The target is a DNA-binding transcriptional response regulator from Pseudomonas, possibly a single domain of it.

Target sequence: MRELANAAERQTLGLEMTPPQADTQLPGHSLAARQEAFEAQCLRASLTRHKGDIKAVLNELQLPRRTLNEKMQRHALVREMFLG

Starting nanobody, numbered sequentially along the chain: QVQLVESGGGLVQAGGSLRLSCAASGFTDNNYTTHWYRQAPGKEREWVAAIDPGGGITHYADSVKGRFTISRDNAKNTVYLQMNSLKPEDTAVYYCNVYRALDDGDAAEYWGQGTQVTVSA

Every structure and every verdict on binding here comes from computation rather than experiment.

The first candidate makes the substitution D104S in the binder's CDR3, where the aspartate only grazes the target's R66. Would one anticipate weaker binding than with the starting design? No, comparable binding is anticipated. The serine has no lasting contact with the target, while the binder's Y99 gains one with target V78. The aspartate's charge apparently contributes little, and the starting sequence remains the working design.

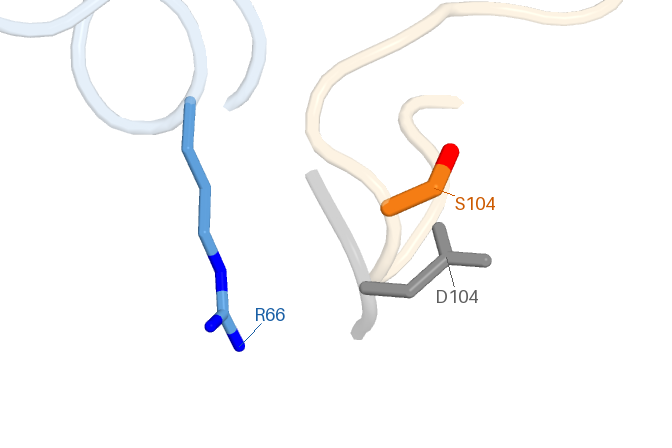
D104S beside target R66, with the old side chain in gray, the new one in orange and target residues in blue. Here and below, any dashes link polar atoms that lie close in one sampled model; the text counts only contacts that most of the models share.

The next candidate pairs N31D in CDR1 with E109Q in CDR3. The binder's N31 hydrogen-bonds to target Q73, while E109 has no regular partner. Good idea or bad idea? Good idea: predicted affinity rises, and this becomes the working design. The binder shifts its position, D31 bonds to Q73 through both side chain and backbone, and Y99 settles against target V78. Q109 still has no regular partner. Since the substitutions arrive together, this comparison cannot credit either one.

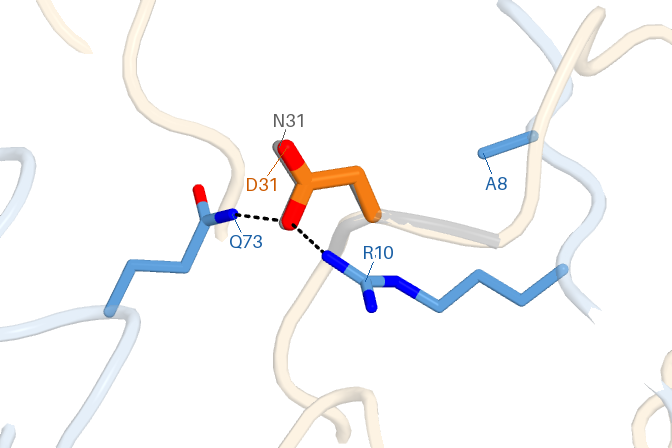
N31D near target A8, R10 and Q73, with the old binder laid onto the new pose.

Two CDR1 residues change in F27Y and Y32R. F27 makes no sustained contact, and Y32 just brushes target Q73. Does the pair tend to improve or spoil predicted binding? It spoils it badly, and the pair is dropped. The model finds no convincing placement for this binder, so there are no new contacts to read. One or both aromatic residues may support the loop's shape.

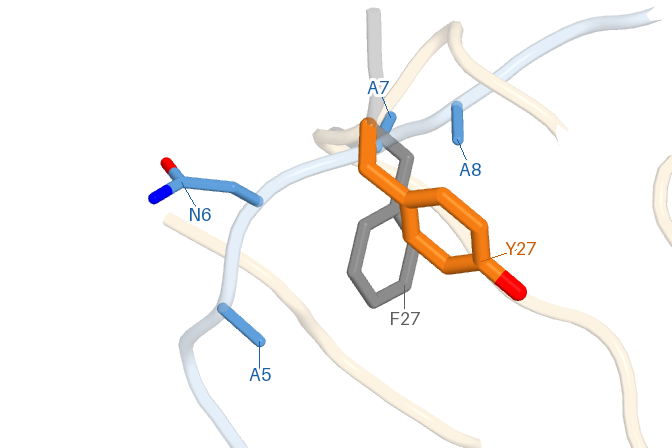
F27Y near target A5, N6, A7 and A8, with the variant laid onto the earlier design's pose.

In CDR3, D103A removes an aspartate that lightly touches target R66. Should we expect binding to suffer? No, it is predicted to stay about level, and the working design is unchanged. The pose moves, but alanine keeps the same faint contact, suggesting that this position does not need an acid.

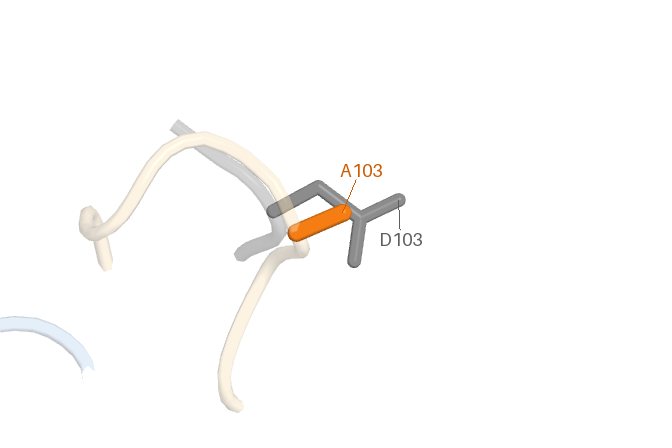
D103A, with no target residue close enough to be drawn.

D29S replaces a CDR1 aspartate that has no consistent contact with the target. Is that a good move or a bad one? A bad one: predicted binding drops, and D29 stays. The candidate cannot be placed reliably on the target. The contacts do not explain the loss, though the aspartate might help organize its loop.

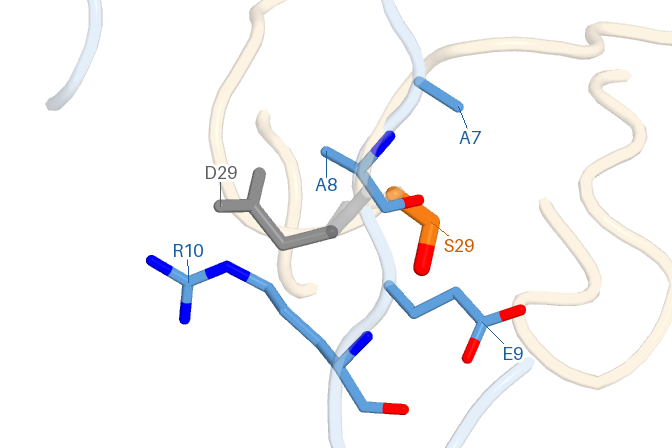
D29S near target A7, A8, E9 and R10, with the variant laid onto the earlier design's pose.

T28S in CDR1 comes together with R100F in CDR3. T28 holds no steady contact, and R100 skims target Q73. Are these substitutions expected to help or harm binding? The prediction is that they harm it greatly, so neither is kept. No trustworthy pose emerges. Swapping a flexible, charged side chain for a hydrophobic ring could disturb CDR3, but the loss of the threonine's methyl group could also be responsible.

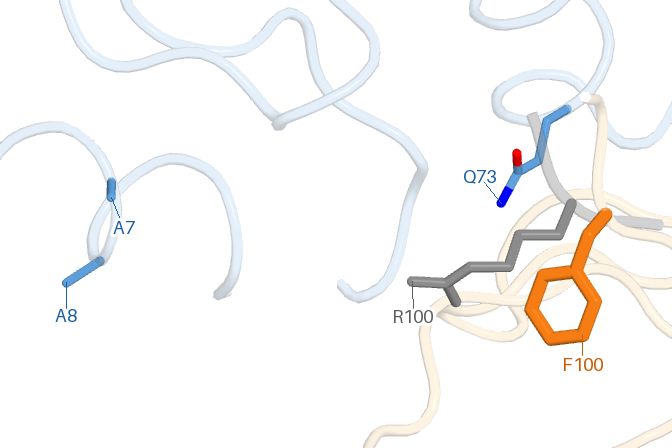
R100F near target A7, A8 and Q73.

D31N restores the original CDR1 asparagine while leaving Q109 in place. The outgoing aspartate hydrogen-bonds to target Q73 through side chain and backbone. Would one anticipate a weaker binder? No, a comparable one, and the working design keeps D31. Although the pose shifts, asparagine makes the same bonds, so hydrogen bonding seems to matter more here than charge. This candidate differs from the start only by E109Q, which makes that substitution the likelier source of the earlier gain.

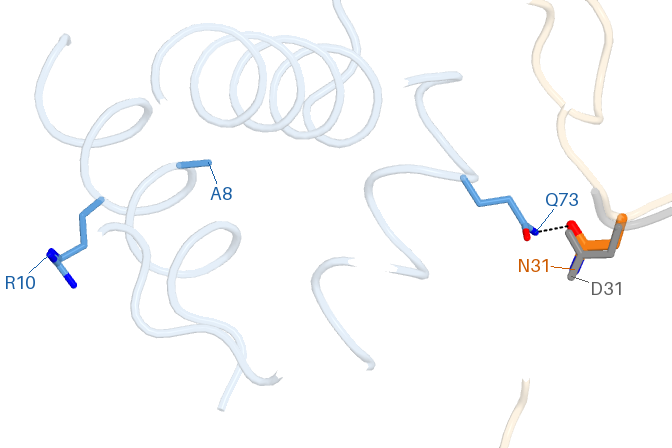
D31N near target A8, R10 and Q73.

R100K exchanges the CDR3 arginine, which only skims target Q73, for lysine. Good or bad for binding? Good: affinity is predicted to rise, and K100 joins the working design. Lysine touches Q73 just as lightly, but the binder repositions and its A107 comes to rest against target N69. The benefit may be indirect, with a slimmer positive side chain letting the loop sit more snugly.

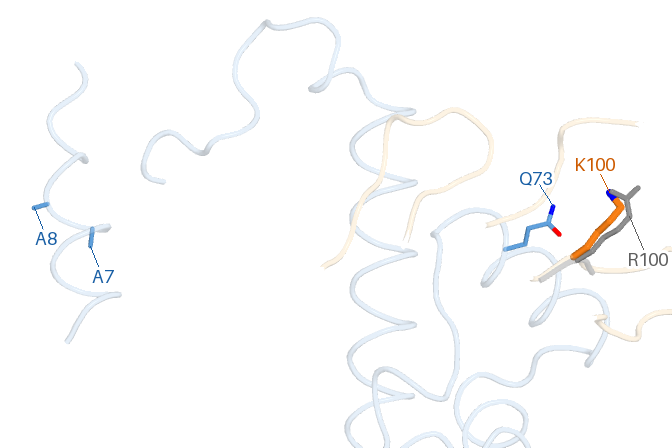
R100K near target A7, A8 and Q73.

In CDR2, D52 lies in glancing contact with target R74 and A76. Does D52E tend to improve or spoil binding in the model? It spoils it severely and is set aside. The candidate has no dependable pose. Glutamate keeps the charge but adds a methylene group, so a plausible explanation is that the longer side chain does not fit.

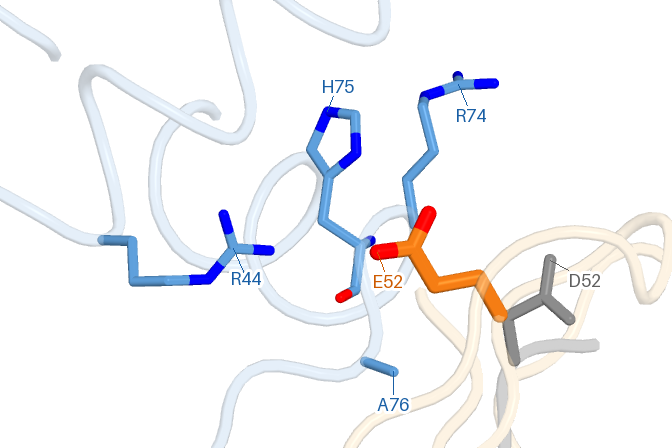
D52E near target R44, R74, H75 and A76.

Q109N shortens a CDR3 glutamine that by now just reaches target E80. Is weaker binding to be expected? Yes, weaker binding is predicted, and Q109 is retained. Asparagine loses the contact with E80. Elsewhere, the binder's D103 gains a salt bridge to target R66 and its D106 a backbone hydrogen bond to target N69, yet the candidate still falls behind. Glutamine's reach may matter, though so faint a contact is an incomplete explanation. The nearby E80 also suggests why a neutral residue might suit this position better than the original glutamate.

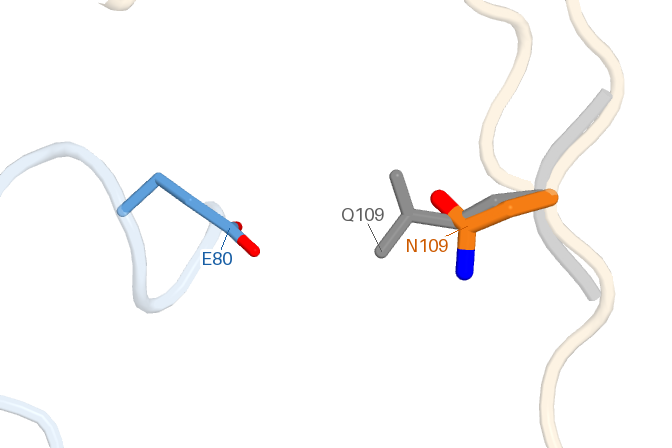
Q109N beside target E80.

The binder's T33, in CDR1, hydrogen-bonds to the backbone of target Q73 and rests against A76. Is T33S a good idea or a bad one? A very good one: predicted affinity rises sharply, and the substitution is carried forward. Serine keeps the contact with A76 but not the hydrogen bond. The binder's H35 now also meets A76, while its A101 loses a packing contact with Q73. Removing the methyl group may allow a closer fit around A76 that is worth more than the lost bond.

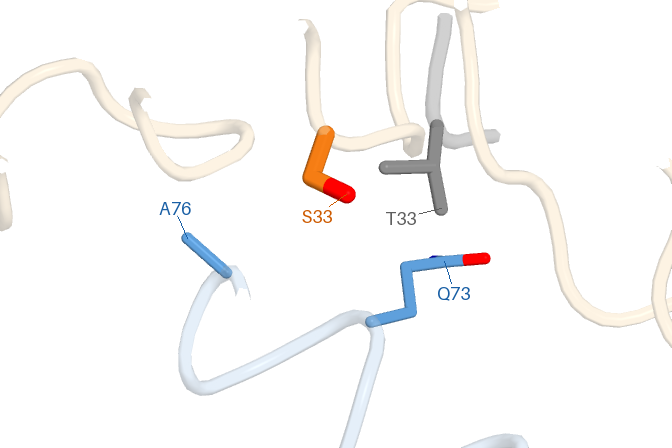
T33S beside target Q73 and A76.

I57S puts a small polar residue in place of a CDR2 isoleucine that leans on target H75. Would this tend to strengthen or weaken modelled binding? It weakens it, so I57 stays. Serine makes no lasting contact, the pose moves, and the binder's H59 loses its contact with target L77. The isoleucine's hydrophobic bulk probably covers H75 and steadies this edge of the interface.

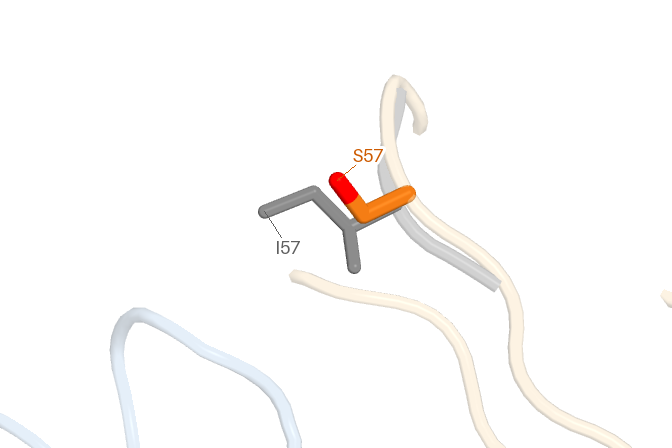
I57S, with the old binder laid onto the new pose and no target residue close enough to be drawn.

D52S returns to the CDR2 aspartate that grazes target R74 and A76. Would one anticipate a loss of binding? No, about the same binding is anticipated, and the working design stands. Serine makes the same light contacts, and the binder's A101 packs against target Q73 again. Taken with D52E, this suggests that position 52 is sensitive to length and has little need for a negative charge.

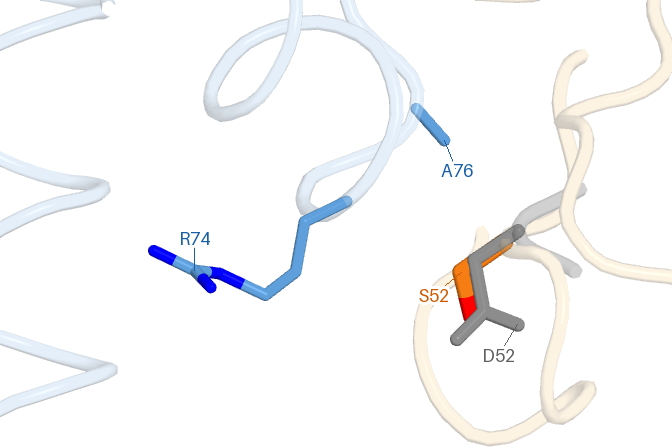
D52S beside target R74 and A76.

D104S is now tested on the current working design, where the CDR3 aspartate still only brushes target R66. Good idea or bad? Neither, really: predicted binding holds steady, and the substitution is not adopted. This time serine keeps a light touch on R66, and the binder's A101 regains its packing with target Q73. In both backgrounds, the acid appears dispensable.

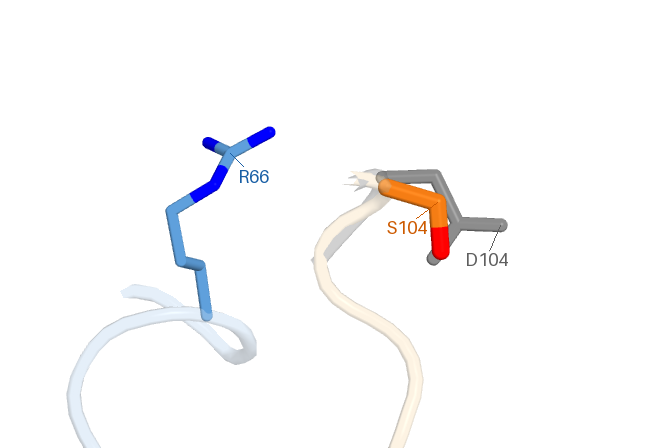
D104S beside target R66, with the old binder laid onto the new pose.

Another candidate combines D52S with P53A in CDR2. D52 grazes target R74 and A76, and P53 grazes Q73 and R74. Does the combination improve or spoil predicted binding? It seems to do neither, and the working design stays as it is. S52 keeps the light contacts, A53 has no regular partner, and the binder's A101 again lies against Q73. Since D52S alone was also neutral, the proline's rigidity seems unnecessary, at least next to serine.

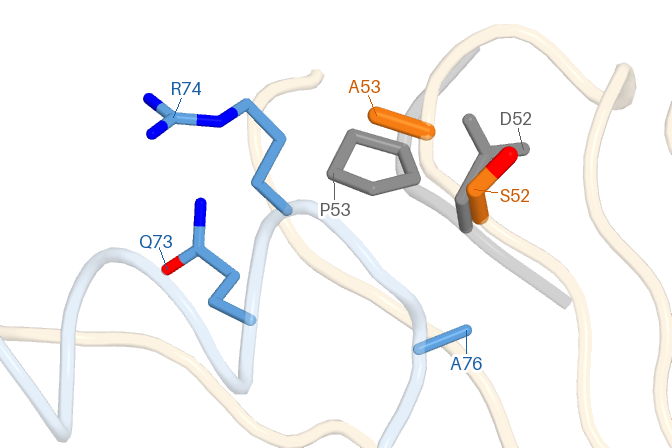
D52S and P53A near target Q73, R74 and A76.

The binder's D106, in CDR3, forms a salt bridge with target R65. Should the D106Y candidate be expected to bind less well? No, its predicted binding is comparable, and D106 is kept. Tyrosine gives up the bridge and only skims target N69, while the binder's A101 recovers its packing against Q73. The bridge may be worth little, as is common for charge pairs exposed to water, or the other contacts may offset its loss.

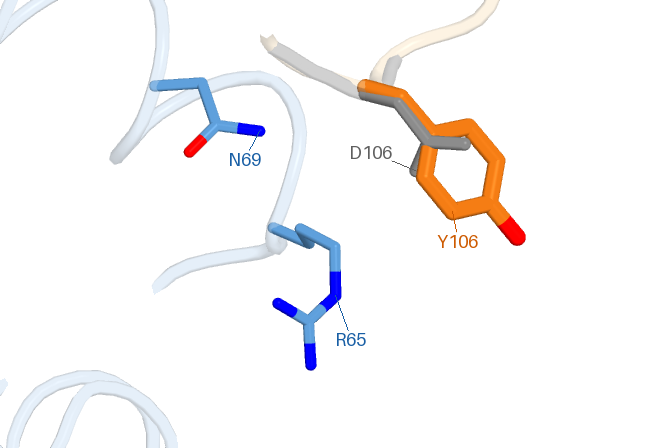
D106Y near target R65 and N69.

G56W in CDR2 is paired with A101E in CDR3. G56 makes slight contact with target Q25, while A101 nestles against target N69 and E70 and hydrogen-bonds to Q73 through its backbone. Are these substitutions good or bad for binding? Very bad: predicted affinity falls steeply, and both are discarded. W56 presses against Q25, and E101 keeps the alanine's contacts while adding packing and a salt bridge with target R66. However, the binder's D106 loses its bridge to R65, a loss that was tolerated in D106Y. Glutamate may sit poorly beside the acidic E70, or tryptophan may strain a turn suited to glycine; this candidate cannot separate the two.

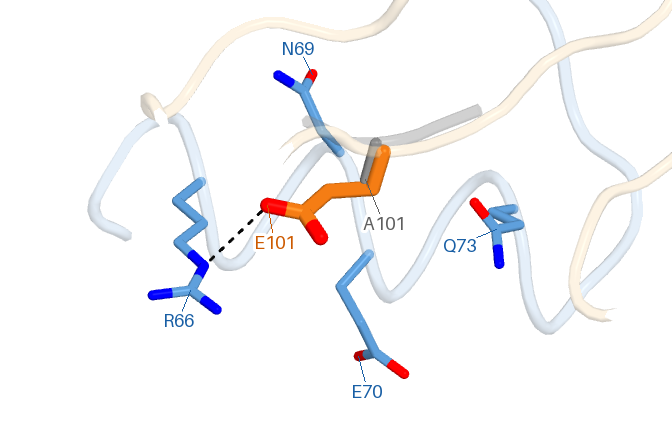
A101E among target R66, N69, E70 and Q73.

The best design overall carries N31D, T33S, R100K and E109Q. It has a confidently modelled interface and is predicted to bind far better than the start.

Final sequence: QVQLVESGGGLVQAGGSLRLSCAASGFTDNDYSTHWYRQAPGKEREWVAAIDPGGGITHYADSVKGRFTISRDNAKNTVYLQMNSLKPEDTAVYYCNVYKALDDGDAAQYWGQGTQVTVSA

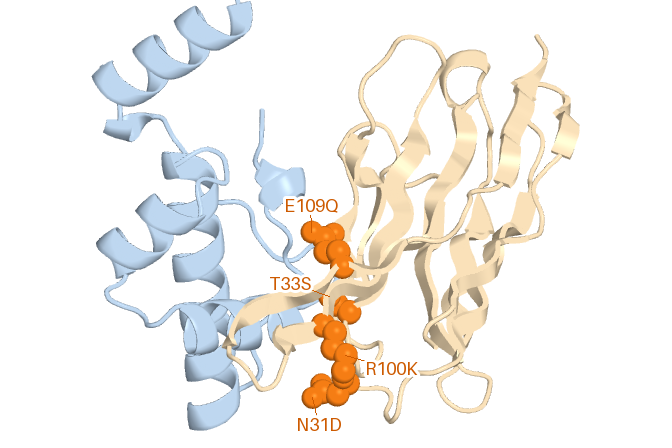
The whole final complex, with the target in pale blue, the binder in pale orange and the side chains that differ from the start as orange spheres.

The predictions favor a binder that covers the target's helical surface from R65 to H75, the loop from A76 to V78, and E80 and M81 beyond it. Target Q73 takes hydrogen bonds from aspartate or asparagine at binder position 31 and from the backbone of A101. Target N69 is held by the binder's Y99, A101, A107 and the backbone of G105. Around target A76, a small serine at binder position 33 is favored alongside H35, and target H75 is best met by the hydrophobic I57 together with H59. The framework aromatics Y37 and W47 cover the E80 and M81 end in the model, although they were never varied.

At the margins, the predictions prefer lysine to arginine at binder position 100, glutamine at 109, aspartate at 29 and a short side chain at 52. The acids at 103, 104 and 106 can each be replaced with little predicted effect. The changes to avoid are lengthening residue 52, shrinking I57 to serine, and the pairs F27Y with Y32R, T28S with R100F, and G56W with A101E. On this target, the predictions appear to reward close fit more than added salt bridges.